The target is a bacterial protein of the acyl-CoA dehydrogenase family: MNFDLTDDQQAFADTAKQFAEQELAPHAAKWDREHIFPKEVIQKAGELGFCSLYSPEDEGGMGLSRLDSSIIFEQLAMGCTTTTAMLTIHNMATWMVATWGTRAAKDKWCPSLVTGEK

The starting design is a 93-residue minibinder: QLEFDWEEFGLTPEELANMTKEELFDFFRRVFEKAREEKKGGNKEKINFFEKMAKYMLDEVSIIYDLYKDGDFSPKHFYEFVRNALEQIYNFF

The target's site is largely helical and hydrophobic, running from Thr81 through Met86, Ile89 and Met96 to Trp100 and Trp109, with Asp32, His35 and Phe37 toward one end. The binder meets it mainly with helices 3 and 4 and the loop between them. All structures and outcomes here are computed by a structure prediction model, and none is measured. Each variant is made from, and compared with, the best design so far, called the incumbent. Substitutions are always in the binder.

What happens with K46R in helix 3 and N84D in helix 4? The pair is computed to be favorable and becomes the incumbent. Arg46 gives up the lysine's hydrogen bond to target Thr81, and Asp84 only grazes target Met92, where the asparagine packed. Binder His77 picks up target Met96, but the contacts offer no clear reason for the gain.

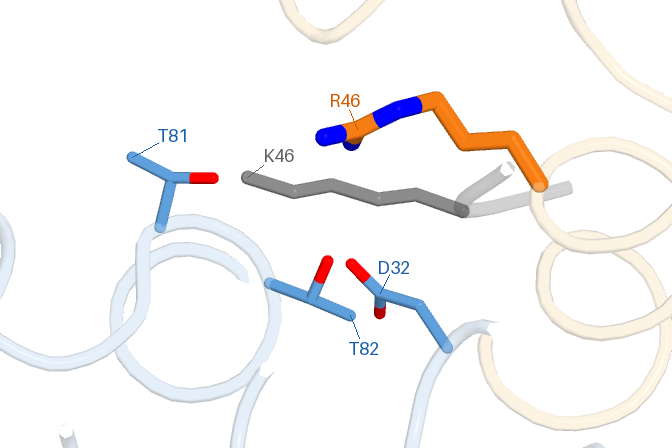
K46R beside target Asp32, Thr81 and Thr82, with the old side chain gray, the new one orange and target residues blue. In every panel, a dashed line is a polar contact in that particular model; a bond that most other predictions lack is treated as absent in the text.

How does I63F in helix 3 fare alongside H77A in helix 4? This variant underperforms badly in silico. Phe63 keeps the isoleucine's contact with target Trp109 and adds Leu113 and Lys118, while Ala77 retains target Trp100 but loses Met96. Removing the histidine ring may be the cost, though the two effects cannot be separated.

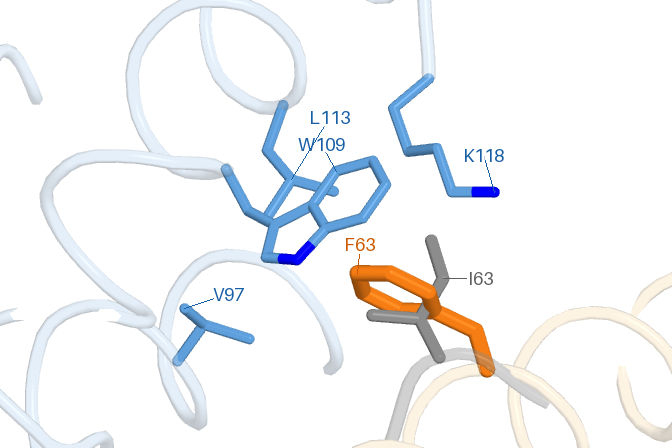
I63F near target Trp109, Leu113 and Lys118.

What do H77D and F81I, both in helix 4, do together? They are expected to reduce affinity sharply. In the incumbent, His77 lies against target Met96 and Trp100, and Phe81 against Met92, Ala93 and Met96. The variant cannot be placed reliably, perhaps because a carboxylate and a smaller aliphatic group cover this nonpolar patch poorly.

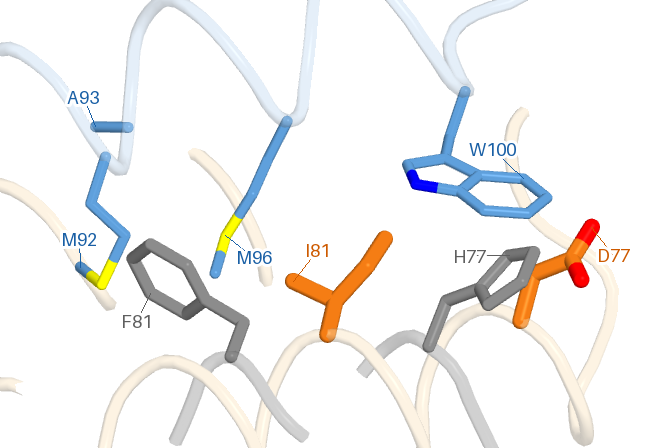
H77D and F81I near target Met92, Ala93, Met96 and Trp100.

And if F81I is paired with H77R? The result is far inferior by the score, again with no dependable binding pose. Neither charge at position 77 works in this pairing. The shared loss of the Phe81 ring could explain both results, as could the shared loss of His77.

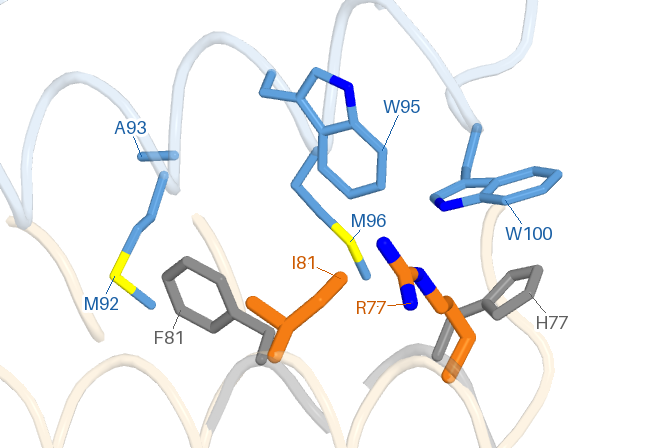
H77R and F81I, overlaid on the incumbent's pose, near target Met92, Met96 and Trp100.

What is the effect of E60Y with I63T in helix 3? The combination is computed to be unfavorable. Tyr60 preserves the glutamate's hydrogen bond to target His90 and adds packing on Ile89 and Ala93, while binder Ile64 loses Ala93. Thr63 still touches target Trp109, but a smaller, polar side chain is plausibly a poorer partner for the indole.

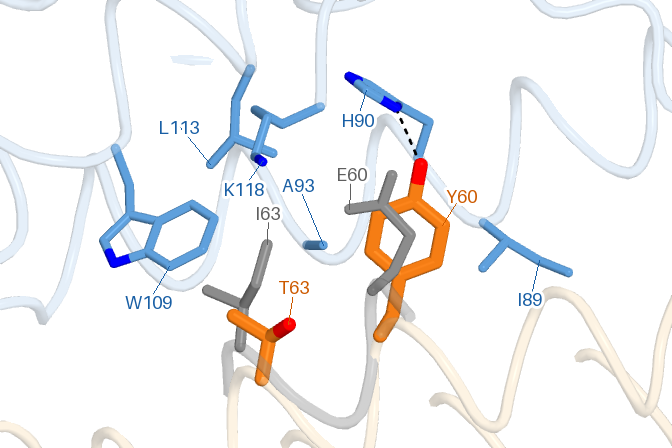
E60Y and I63T near target Ile89, His90, Ala93 and Trp109.

Does M53Y in helix 3 make a difference? The variant is level with the incumbent in silico and is not kept. Methionine packs against target Thr82 and Met86, tyrosine against Met86 alone, and binder Lys52 gains a salt bridge to target Asp32. The ring seems to be accommodated without adding anything.

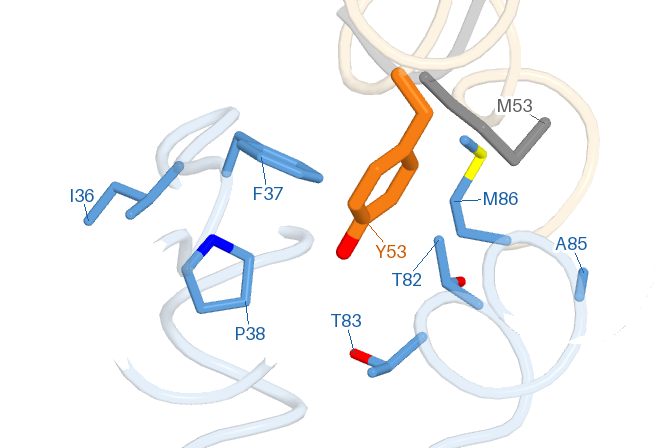
M53Y near target Phe37, Thr82 and Met86.

What about F78L in helix 4? This single substitution is expected to reduce affinity greatly. Phe78 only brushes target Met96, and Leu78 has no persistent contact with the target, so direct contacts hardly explain the drop. Binder Phe49 and Glu60 also lose contacts, which suggests that the ring may support the arrangement of the binder's helices.

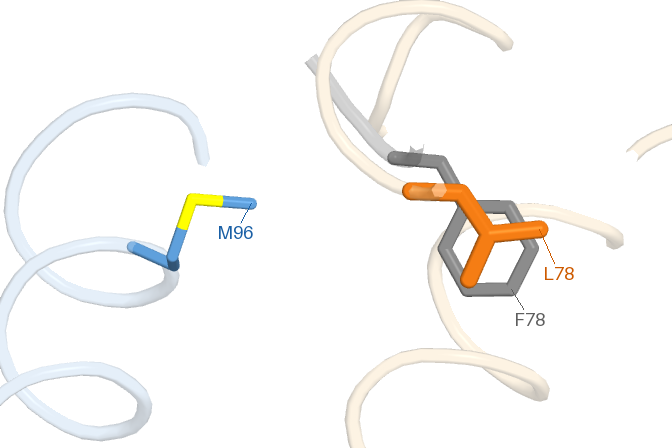
F78L near target Met96.

How do Y56I and I64W in helix 3 compare with the incumbent? They underperform by a wide margin in silico, and the pose becomes uncertain. Tyr56 had packed on target Phe37 and Met86 and hydrogen-bonded to His90, while Ile64 sat against target Ala93 and Met96. Tryptophan may be too bulky there, although the tyrosine replacement could also contribute.

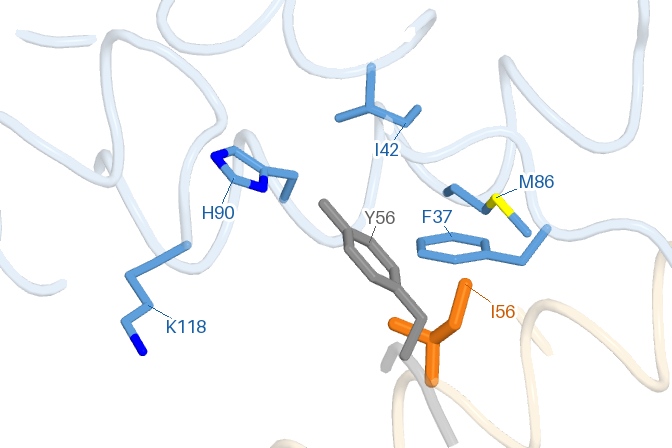
Y56I, overlaid on the incumbent's pose, near target Phe37, Met86 and His90.

What if I63F is combined with N48R, also in helix 3? This variant is superior by the score and takes over as incumbent. Arg48 packs on target His35, as the asparagine did. Phe63 again extends from target Trp109 to Leu113 and Lys118, a surface that should suit a broad ring. Neither substitution can claim the gain alone, but the result points toward H77A as the problem in the earlier pairing.

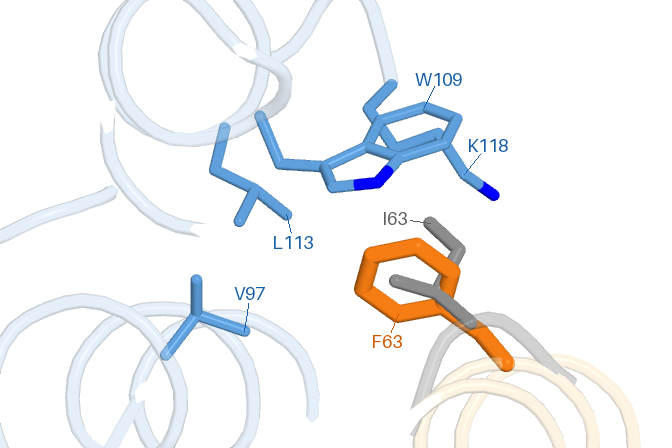
I63F near target Val97, Trp109, Leu113 and Lys118.

How does helix 4 respond to H77L with D84L? The pair is computed to be strongly unfavorable. Leu77 touches target Met96 as well as Trp100, the histidine's partner in this incumbent, and Leu84 packs on target Met92, which the aspartate only grazed. Helix 3 loses contacts with target Met86, Ile89 and Trp109, so the added hydrophobic packing may come at the expense of the overall fit.

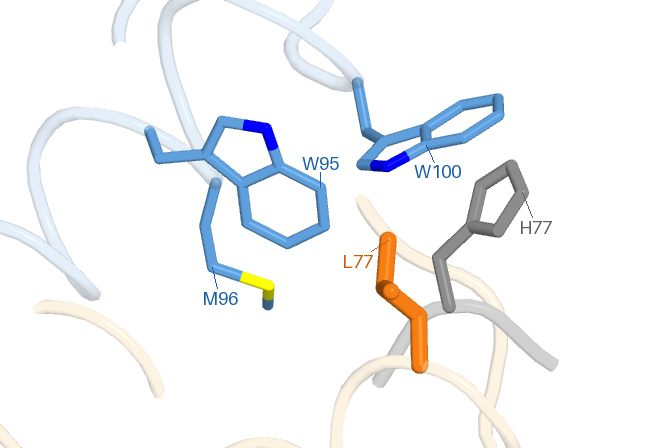
H77L near target Trp95, Met96 and Trp100.

What does F49Q do in helix 3? It is expected to enhance affinity, and it is carried forward. Phe49 packed on target Thr82 and Ala85, whereas Gln49 hydrogen-bonds to target Asp32. An amide can donate to a carboxylate as a phenyl ring cannot, so this end of the site appears to favor a polar partner.

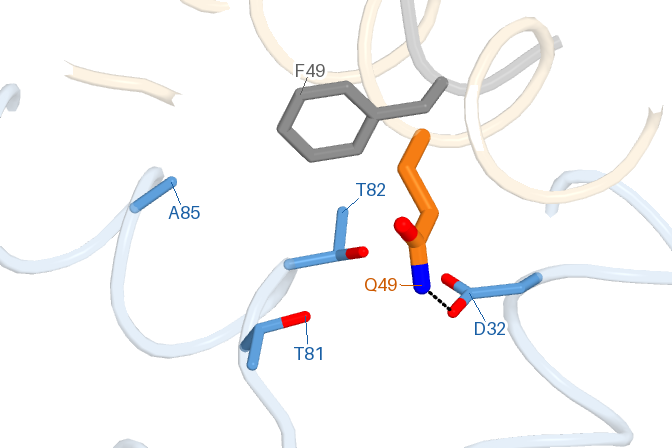
F49Q near target Asp32, Thr82 and Ala85.

What follows from Y56S in helix 3 with F73L in the connecting loop? The pair is computed to be neutral, and the incumbent stays. Ser56 scarcely reaches target Phe37, Met86 and Ile89, all of which the tyrosine packed against. Leu73 holds target Met96 and Trp100 but gives up Val97 and Gly101. A new backbone hydrogen bond between binder Asp72 and target Thr102 may help offset the lost packing.

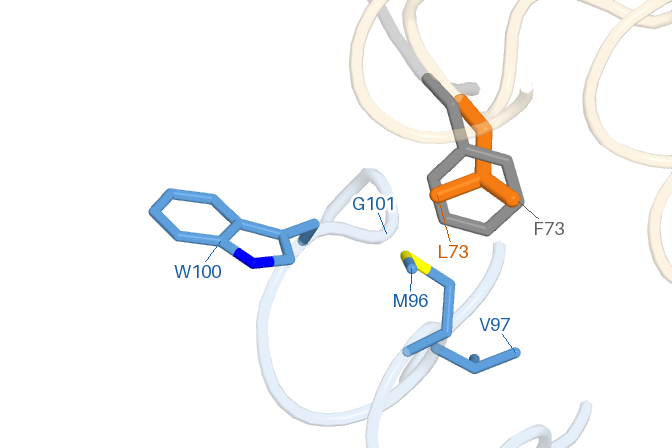
F73L near target Met96, Val97, Trp100 and Gly101.

And F73S together with H77L? This variant is far inferior by the score, and the model finds no trustworthy pose. Both original residues rest on target Trp100, and serine offers little nonpolar surface to replace Phe73 across Met96 and Val97. However, H77L has already appeared in a large loss, so the serine cannot be singled out.

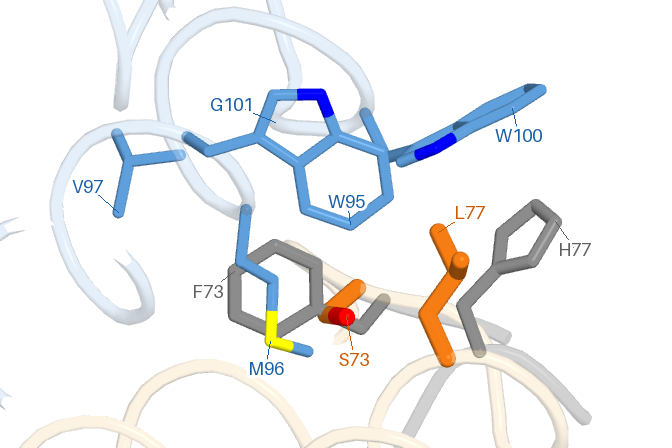
F73S and H77L near target Met96, Val97 and Trp100.

How does M53V in helix 3 perform with Q88F in helix 4? The variant outperforms the incumbent in silico and replaces it. Val53 packs on target Thr82 and Ala85, where the methionine had most recently touched Ile89. Phe88 trades the glutamine's contact with target Met92 for Ala85, Thr88 and Ile89. A compact side chain and an aromatic ring may jointly fit this shallow, largely nonpolar stretch better.

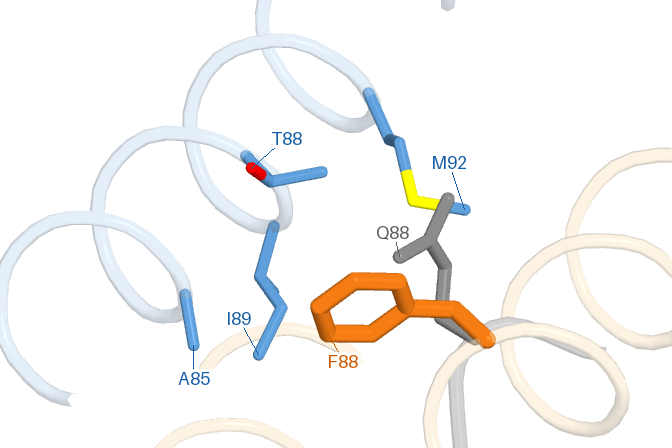
Q88F near target Ala85, Thr88, Ile89 and Met92.

Does E80Q in helix 4 matter? Predicted affinity is essentially unchanged, and the substitution is not retained. Neither glutamate nor glutamine makes lasting contact with the target, so the charge here probably has little bearing on the interface.

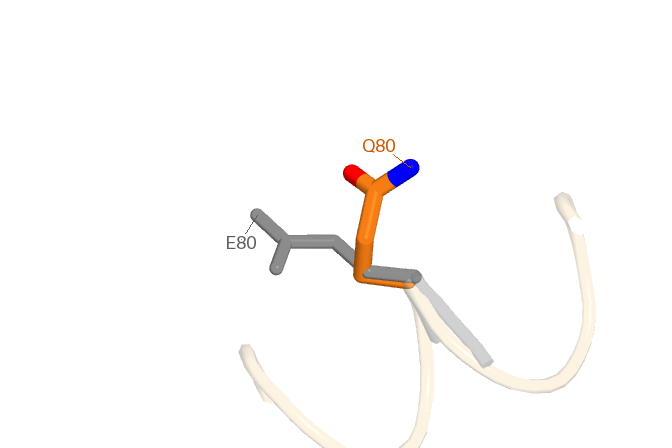
E80Q, with no target residue close enough to be drawn.

What comes of G42T in a loop with K52R in helix 3? The variant ties by the score, leaving the incumbent in place. Position 42 stays off the interface. Arg52 keeps the lysine's salt bridge to target Asp32 and its hydrogen bond to the Ile36 backbone, but loses the one to the Trp31 backbone and packs differently. Either positive side chain seems able to serve.

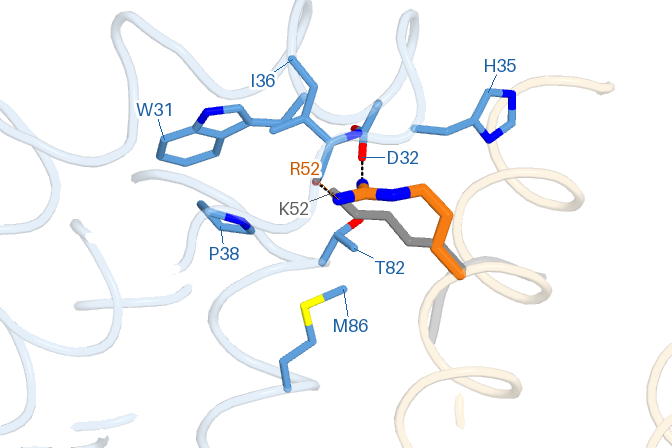
K52R near target Trp31, Asp32, His35 and Ile36.

What is the result of Y56I in helix 3 with H77Q in helix 4? The pair is expected to reduce affinity. Ile56 keeps target Phe37 and Met86 but loses Ile89, and Gln77 still touches target Trp100. Since serine was tolerated at position 56 in another pairing, losing the histidine is the likelier cause, although isoleucine itself may fit poorly.

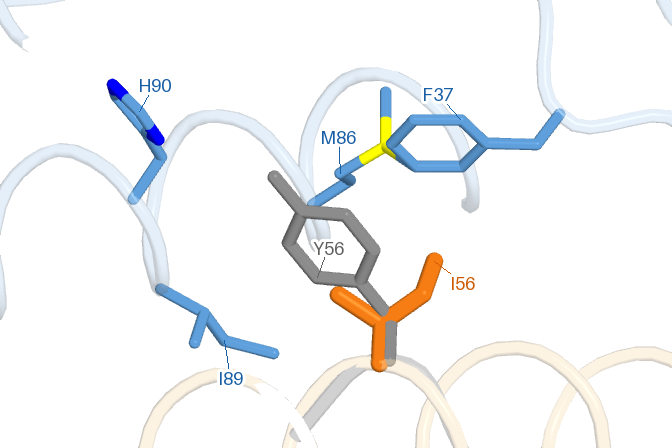
Y56I near target Phe37, Met86, Ile89 and His90.

The best design overall carries K46R, N48R, F49Q, M53V, I63F, N84D and Q88F. It is far superior to the start by the score, and its interface is predicted with confidence: QLEFDWEEFGLTPEELANMTKEELFDFFRRVFEKAREEKKGGNKERIRQFEKVAKYMLDEVSFIYDLYKDGDFSPKHFYEFVRDALEFIYNFF

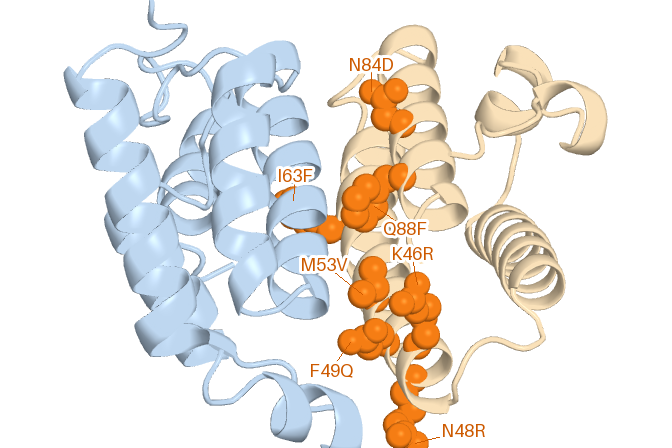
The final complex, with the target pale blue, the binder pale orange and side chains that differ from the start as orange spheres.

The predictions favor a binder that is polar at one end of this site and hydrophobic along the rest. Target Asp32 is best met by hydrogen-bond donors and positive charge, from binder Gln49 and a lysine or arginine at position 52. In the middle, a compact Val53 with an aromatic Phe88 covers target Thr82, Ala85 and Ile89. Further along, binder Phe63 spans target Trp109 and Leu113, while binder Ile64, Phe73, His77 and Phe81 cover the patch around target Met96 and Trp100. Binder position 80 seems indifferent to charge, and Ser56 with Leu73 is tolerated as a pair.

The predictions argue against replacing binder Phe78 with leucine, despite its slight contact with the target. They also favor keeping His77, since every variant that changes it fares worse, though always alongside another substitution. With the same caveat, they disfavor isoleucine at binder positions 56 and 81, tryptophan at 64, serine at 73, leucine at 84, and Tyr60 with Thr63.